# Side-chain changes in a nanobody against an ArnR1-like winged helix domain

The most distinctive residue at this site is the leucine that ends the target sequence, a hydrophobic side chain on a short tail just beyond a helix. The target is an ArnR1-like winged helix-turn-helix domain-containing protein from Methanosarcinaceae, possibly just one domain of it, and the binder is a 122-residue nanobody. Every structure and binding effect here is computed, and none is measured.

Target sequence: MGFVTGNTNRQKLLEMLASKGDLETSSIAKNMHLAQPSVKRLVEELVEKNLIVEKAGKCSLTELGTTIERKVQNL

Starting nanobody: QVQLVESGGGVVQPGRSLRLSCAASGFTGGISRSGWYRQAPGKQRELVASITISGSNINYADSVKGRFTISRDNSKNTMYLQMNSLKPEDTAVYYCATVVADYDTLTVEMHWGQGTQVTVSS

Predicted starting complex, target first:
Amino acid sequence: MGFVTGNTNRQKLLEMLASKGDLETSSIAKNMHLAQPSVKRLVEELVEKNLIVEKAGKCSLTELGTTIERKVQNL
Amino acid sequence: QVQLVESGGGVVQPGRSLRLSCAASGFTGGISRSGWYRQAPGKQRELVASITISGSNINYADSVKGRFTISRDNSKNTMYLQMNSLKPEDTAVYYCATVVADYDTLTVEMHWGQGTQVTVSS
Repeated sequence: MGFVTGNTNRQKLLEMLASKGDLETSSIAKNMHLAQPSVKRLVEELVEKNLIVEKAGKCSLTELGTTIERKVQNL
Repeated sequence: QVQLVESGGGVVQPGRSLRLSCAASGFTGGISRSGWYRQAPGKQRELVASITISGSNINYADSVKGRFTISRDNSKNTMYLQMNSLKPEDTAVYYCATVVADYDTLTVEMHWGQGTQVTVSS
């Protein structure tokens, strides 16, 4: 289930942005109990997939990111 | 090959209990959320309970809170629904469902079991 662990962090970040709104990377690291390098890598992955955008140290969901997160939660 | 197989349904009197099982096979990863839906004749399918793979988020329909409990046994790839204090309005076909999300390919798939009948009547 190593694949599931990676998707768990992606799911948690997307869920957090949907529920709390835009967040700084420092707030993401604090809330997820992750080191800053781990958050940076996670953010870069999600930006590459066009699920979030990062501007001036703040991350926000794209329309695609919102759609994907909503589909996961609409079980 | 991914399969979800429900079991544990039956006919019981009001106030009795049933435990539903949903055995998953062929899942190699990517499960994000699993849950139980039910559909009574002439009604829309409704969510009963759901649980994330991590266990971090559990939801119940208001009509079942305090009576039903969802749980998982990851060692058996099995999800359970413990249904206590059953009422006639709980009569329905119960379906297990699983959401598989792959954030690398941006795919979200929902898989359904075939359903198990629960009938609560005097």

Numbering runs sequentially along each chain, with no antibody scheme. At the start, the binder's R33, Y37, V99 and M110 gather around that leucine, target L75. In CDR3, V108 rests against target I68, K71 and V72, while Y103 lies across target N7, R10, Q11, L14 and I68. Each mutant is made from and compared with the template, meaning the best design so far.

## A101Q

With glutamine at CDR3 position 101, predicted affinity is lower. The alanine hydrogen-bonds to target N7 through its backbone, whereas the mutant has no reliable binding pose. Glutamine keeps the same backbone groups, so the likelier trouble is its polar amide near the hydrophobic target residues I68 and V72.

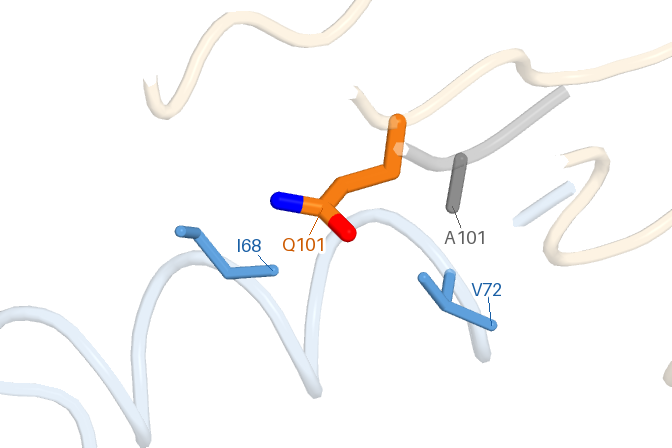
A101Q beside target I68 and V72, with the old side chain gray, the new one orange and target residues blue, as in all the close-ups. Throughout, dashed lines are the polar contacts of just the one model drawn; the text counts only contacts that most of the models share.

## V108E

The modelled interaction gets weaker with V108E in CDR3. Valine sits against target I68, K71 and V72, and the glutamate version cannot be placed with confidence. Pairing an acid with target K71 might look attractive, but the cost of pushing a charge between two hydrophobic side chains probably outweighs it.

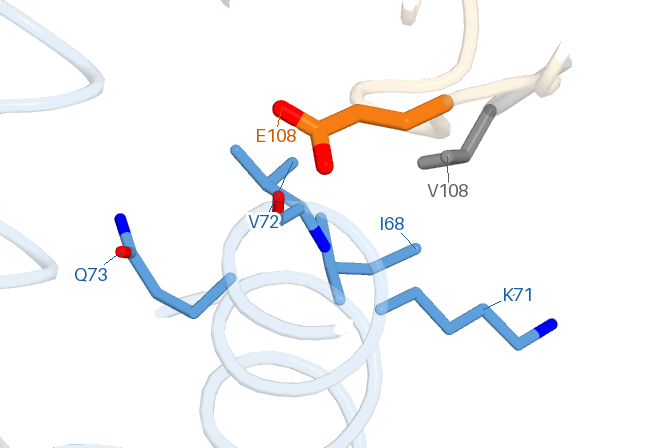
V108E laid onto the template's pose, with target I68, K71, V72 and Q73.

## R33S + S54N + D104N

R33S + S54N + D104N, one change in each CDR, is computed to be unfavorable. In the template, R33 leans on target L75, S54 has no lasting contact, and D104 forms a salt bridge with target R10 and a backbone hydrogen bond to target K49. The mutant's pose is uncertain. Shortening residue 33 or neutralizing residue 104 could each hurt, but the effects cannot be separated.

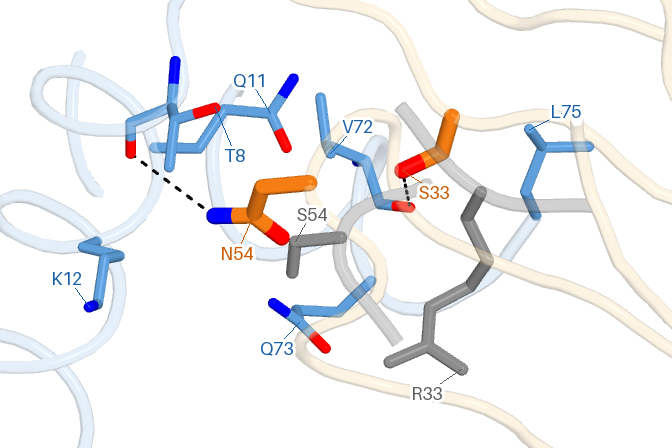
R33S and S54N with target T8, Q11, K12, V72, Q73 and L75.

## G35Y

G35Y in CDR1 is predicted to diminish binding. The glycine only grazes target L75, and with tyrosine no convincing complex emerges. A light contact does not always mean there is room to fill, and the ring may crowd either the target leucine or the binder residues around it.

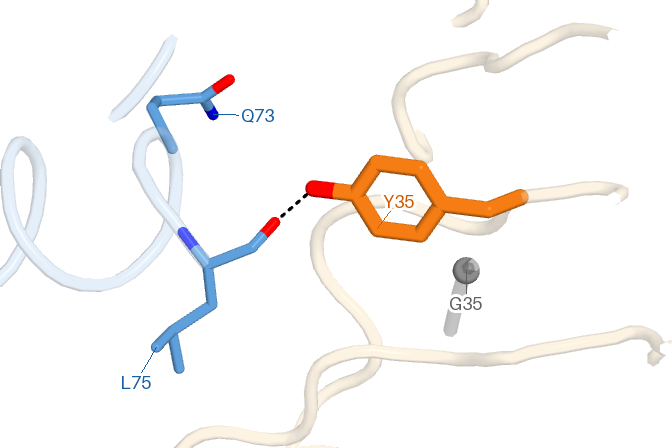
G35Y near target Q73 and L75.

## R33L

Predicted affinity is lower for R33L in CDR1. Arginine lies against target L75, and leucine seems a natural partner for another leucine, yet the mutant has no well-defined pose. Hydrophobicity alone appears insufficient here, perhaps because arginine's reach or charge matters. The starting design remains the template.

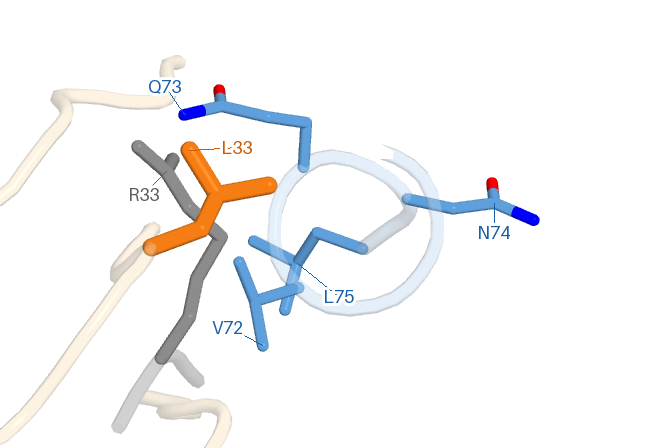
R33L with target V72, Q73, N74 and L75.

## R33K + N57D + A101L

With R33K + N57D + A101L, the modelled interaction gets stronger, and this mutant becomes the template. K33 keeps the contact with target L75, touches target Q73 and hydrogen-bonds to its backbone. L101 trades alanine's backbone bond to target N7 for hydrophobic contact with target I68. Position 57 in CDR2 has no steady partner before or after.

The pose also shifts. The backbone of binder G29 now bonds to target N7, and binder S32 meets target V72 and bonds to its backbone. Meanwhile Y103 leaves target I68, and D104 loses its salt bridge to target R10. Leucine against isoleucine is an appealing explanation, though this mutant isolates none of its changes.

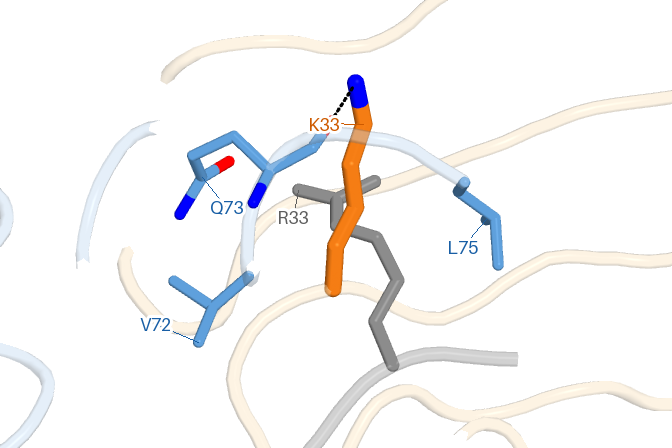
R33K beside target V72, Q73 and L75.

## Y103D

Y103D in CDR3 is computed to be strongly unfavorable. The template's tyrosine contacts target N7, R10, L14, L46 and L51, and hydrogen-bonds to both the backbone and side chain of target Q11. With aspartate there is no trustworthy pose. A short, charged side chain presumably can neither cover those leucines nor reach the same hydrogen-bond partners.

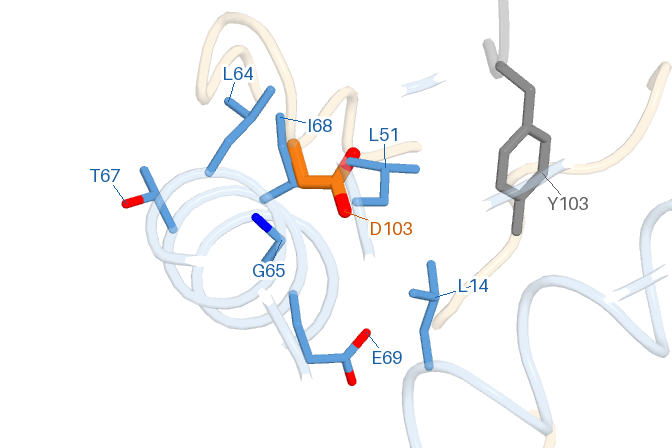
Y103D laid onto the template's pose, with target residues including L14, L51, L64 and I68.

## S34D

Putting aspartate in place of CDR1 S34 lowers predicted affinity. The serine just brushes target L75, and the mutant's placement is unresolved. So slight a contact explains little, although a carboxylate may be unwelcome near the leucine or may disturb the loop.

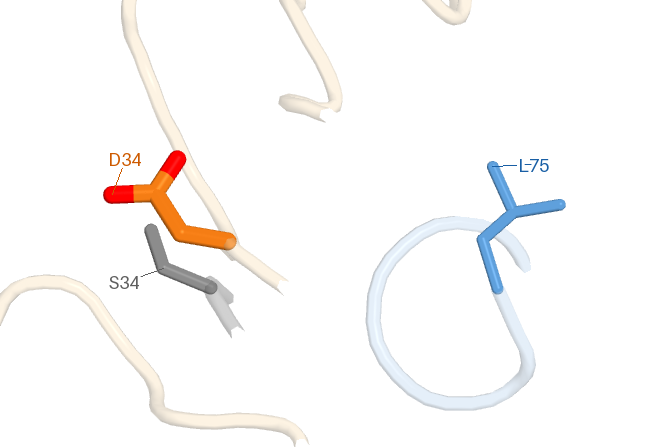
S34D next to target L75.

## S32T

S32T in CDR1 leaves predicted affinity about the same. Threonine keeps serine's contacts with target Q11 and V72 but drops the hydrogen bond to the V72 backbone. Binder K33 also stops resting on target Q73, and Y103 on target L46. These particular contacts seem dispensable, but with no gain the template keeps serine.

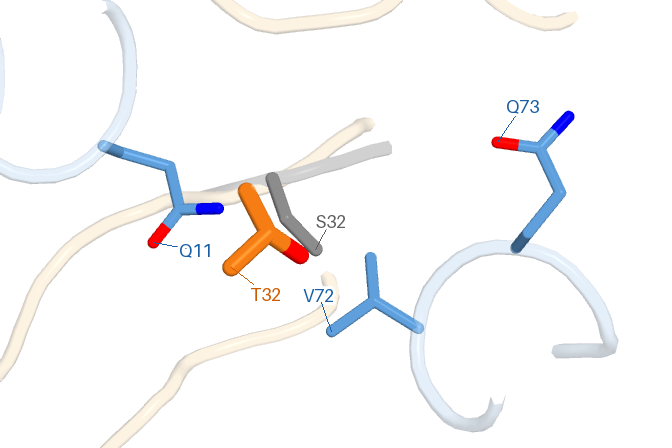
S32T with target Q11, V72 and Q73.

## T52R + S54Y + S56Y

The modelled interaction is essentially unchanged by T52R + S54Y + S56Y in CDR2. R52 retains threonine's contact with target E15 and adds salt bridges to target E15 and E69. Y54 gives up serine's hydrogen bond to E15 and lies against target K12, while Y56 loses serine's faint touch on E15.

The pose moves, bringing binder L4 and C22 onto target F3 and binder A24 onto target G2, but breaking the hydrogen bonds from binder G29 and S32. Gains and losses may simply cancel, and the changes are not carried forward.

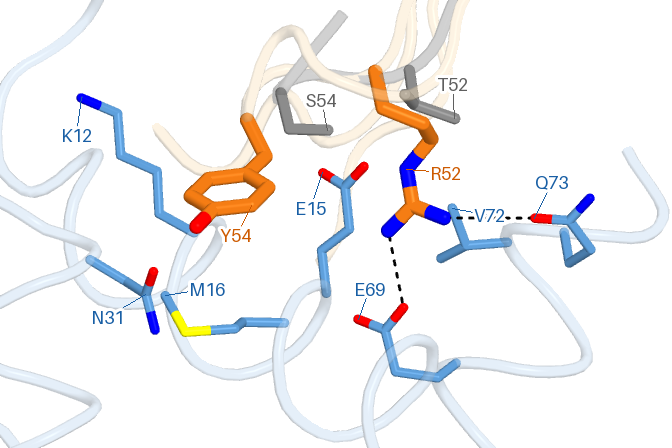
S54Y and T52R with target residues including K12, E15, M16 and E69.

## M110D

Predicted affinity is far lower with M110D in CDR3. Methionine is part of the cluster around target L75, and the aspartate mutant finds no dependable pose. The likely reason is that a flexible, nonpolar chain can mold itself around leucine, whereas a short carboxylate prefers to stay in water.

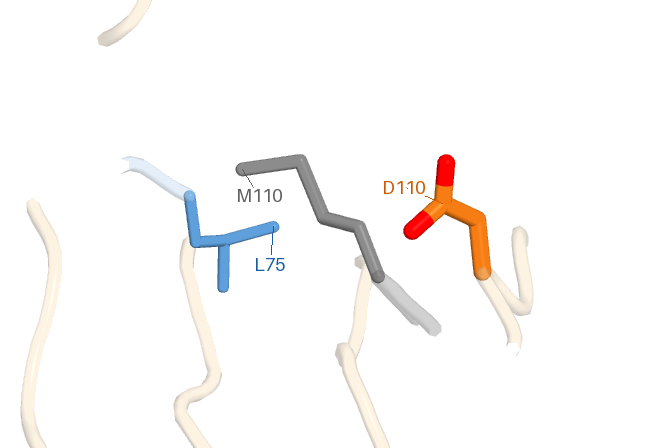
M110D beside target L75.

## I53L

I53L in CDR2 is predicted to diminish binding. Isoleucine nestles against target T8, Q11 and K12. In a shifted pose, leucine instead touches target N7 and bonds through its backbone to Q11. Binder I31 picks up target Q11, L14 and V72, while its neighbor S32 loses Q11 and V72. Since the two side chains are isomers, shape probably makes the difference.

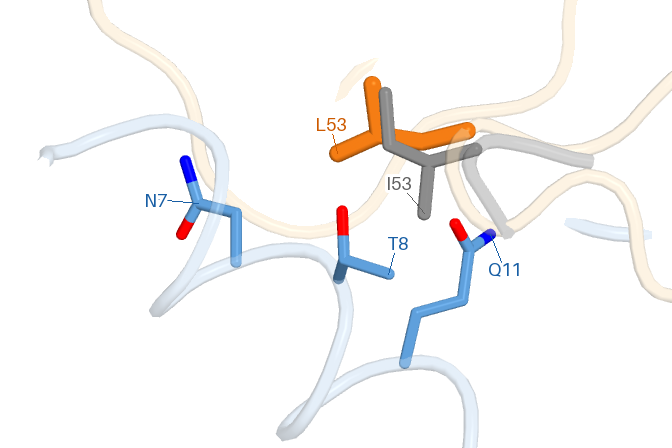
I53L with the old binder laid onto the new pose, showing target N7, T8 and Q11.

## K33R

K33R, which restores the starting residue in CDR1, is predicted to boost binding and joins the template. Arginine keeps lysine's contacts with target Q73 and L75, including the bond to the Q73 backbone, and adds a hydrogen bond to the Q73 side chain. Binder S32 gains a bond to Q73 too.

The broad guanidinium group offers more hydrogen-bonding options than lysine's amine, which may explain the gain. It also suggests that the earlier triple mutant owes its advantage to A101L, N57D or both.

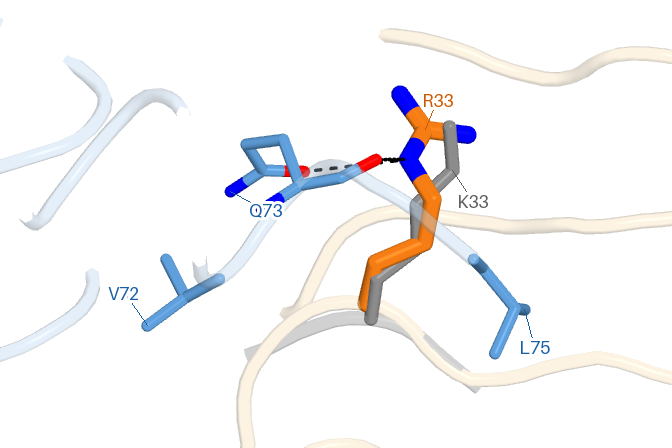
K33R with target V72, Q73 and L75.

## I31N + T52S + S54H

The modelled interaction gets much weaker with I31N + T52S + S54H. In the template, I31 in CDR1 only skims target Q11, T52 in CDR2 lightly touches target E15 and Q73, and S54 bonds to E15 through both backbone and side chain. The mutant cannot be positioned reliably. Losing the S54 hydroxyl or making residue 31 polar could be responsible, but this mutant alone cannot assign the blame.

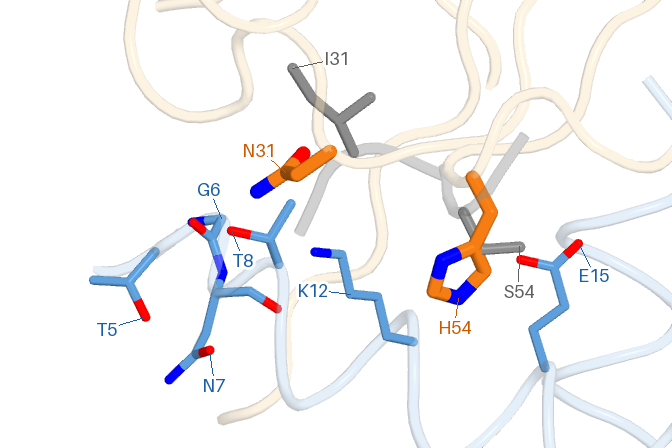
S54H and I31N with target T5, G6, N7, T8, K12 and E15.

## T52S

On its own, T52S is computed to be favorable, and it is carried forward. Where threonine hardly engages target E15, serine hydrogen-bonds to it, as does binder S56. The backbone of binder I31 gains a bond to target Q11, and V99 gains contact with target L75. In exchange, S32 loses its bonds to target V72 and Q73, and R33 its bond to the Q73 backbone.

Removing a methyl group may let the CDR2 hydroxyls settle around the carboxylate. The preceding loss therefore probably involves I31N, S54H or both.

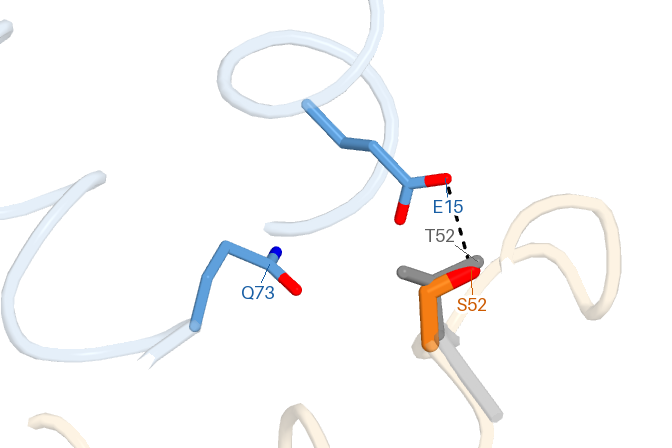
T52S near target E15 and Q73.

## L101H

L101H in CDR3 sharply lowers predicted affinity. Histidine keeps leucine's contact with target I68 and even adds contact and a hydrogen bond with target Q11. However, binder I31 and Y103 lose their backbone bonds to target Q11 and K49 respectively, and framework Y37 comes away from target L75. Together with A101Q, this suggests that a polar side chain suits the spot poorly, even when it finds a partner.

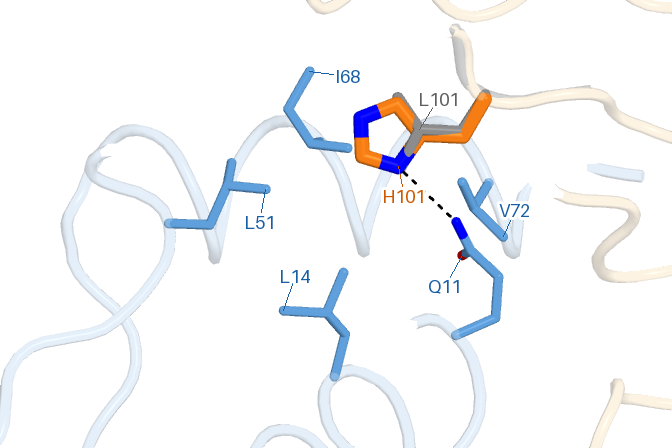
L101H among target Q11, L14, L51, I68 and V72.

## Y103L

Y103L in CDR3 is predicted to diminish binding greatly. Tyrosine contacts target R10, Q11 and L51, hydrogen-bonds to Q11, and bonds through its backbone to target K49. Leucine retains only R10, and a backbone bond to target Q11 passes from binder I31 to G30. Since aspartate also fares badly, the position seems to need tyrosine's combination of a long, flat ring and a polar tip.

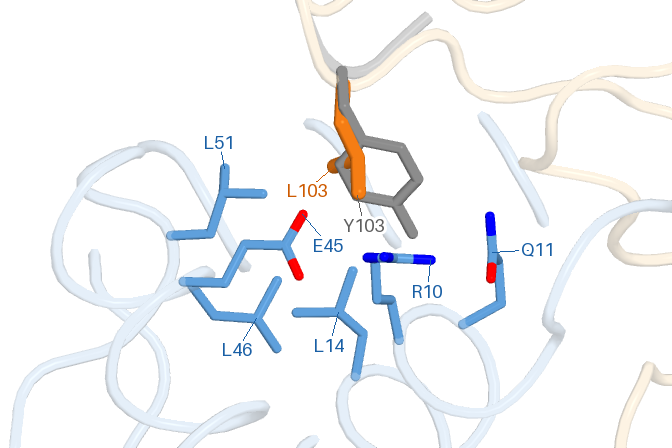
Y103L with target R10, Q11, L14, E45, L46 and L51.

## G29L

With G29L in CDR1, the modelled interaction gets far weaker. The glycine backbone hydrogen-bonds to target Q11, and the leucine version yields no credible pose. Glycine allows close approach and unusual backbone angles, and a bulky side chain could interfere with either.

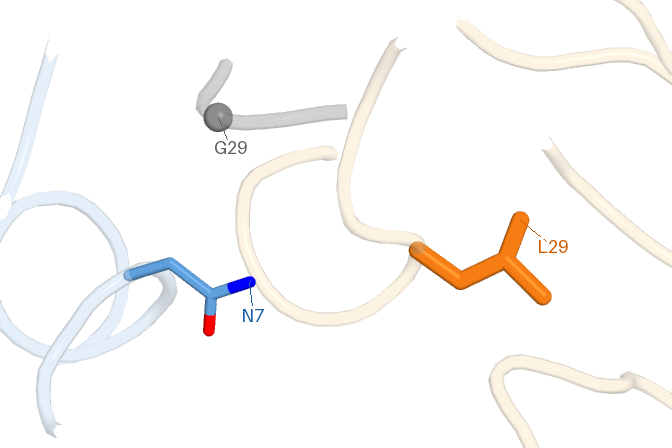
G29L laid onto the template's pose, beside target N7.

## G29S + I53F + Y103L

G29S + I53F + Y103L, spanning all the CDRs, is computed to be highly unfavorable. S29 loses glycine's bond to target Q11 and only grazes target F3 and N7. F53 keeps target T8 and the backbone bond to target E15 but gives up Q11 and K12. L103 again holds only target R10.

Elsewhere, binder S52 and S56 lose their bonds to E15, and the binder's framework N74 leaves target T8. Y103L alone is very costly, so the share of the other two changes is unclear.

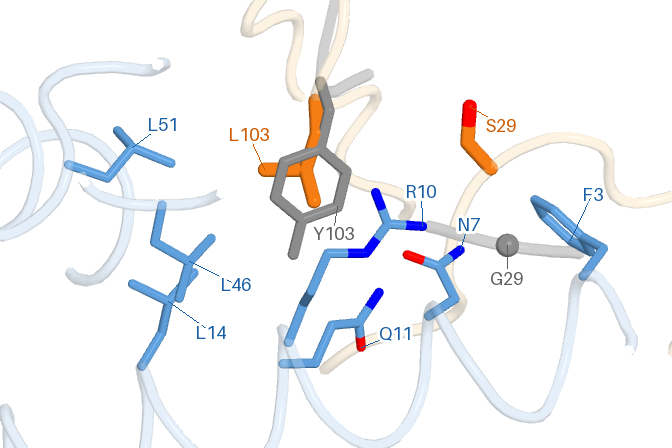
Y103L and G29S with target F3, N7, R10, Q11, L14, L46 and L51.

## T52S + N57D + A101L in the whole complex

The best design of the series differs from the start by T52S + N57D + A101L, with arginine back at position 33. Its predicted affinity is far higher than the starting design's, and its interface is modelled with confidence.

Final nanobody: QVQLVESGGGVVQPGRSLRLSCAASGFTGGISRSGWYRQAPGKQRELVASISISGSDINYADSVKGRFTISRDNSKNTMYLQMNSLKPEDTAVYYCATVVLDYDTLTVEMHWGQGTQVTVSS

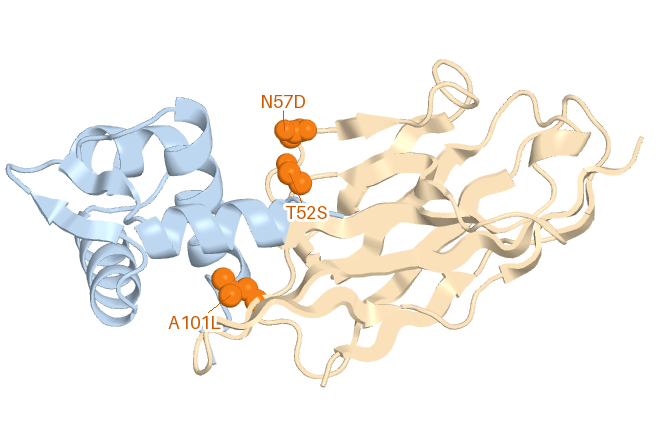
The whole final complex, with the target pale blue, the binder pale orange and the side chains of T52S, N57D and A101L as orange spheres.

## What this target wants from a binder

The predictions favor nonpolar cover over target I68, V72 and L75, supplied by binder Y37, V99, L101, V108 and M110. At the edge of that patch they prefer arginine at binder position 33, where it can lie against target L75 while hydrogen-bonding to target Q73. They strongly favor keeping binder Y103, which spans target R10, Q11 and L51. Nearby, D104 pairs with target K49 and L106 touches target L51.

Along the target helix bearing Q11 and E15, the favored residues are mostly small. Binder G29 and I31 offer backbone bonds to Q11, and S52, S54 and S56 surround E15 with hydrogen bonds, while I53 fits against target T8, Q11 and K12. Binder D57 has no demonstrated role.

The predictions argue against acids at binder positions 34, 103, 108 and 110, glutamine or histidine at 101, bulk in place of G29 or G35, and leucine as a stand-in at 33, 53 or 103. They do not automatically reward an extra salt bridge or hydrogen bond, so weigh each new contact against what the rest of the interface gives up.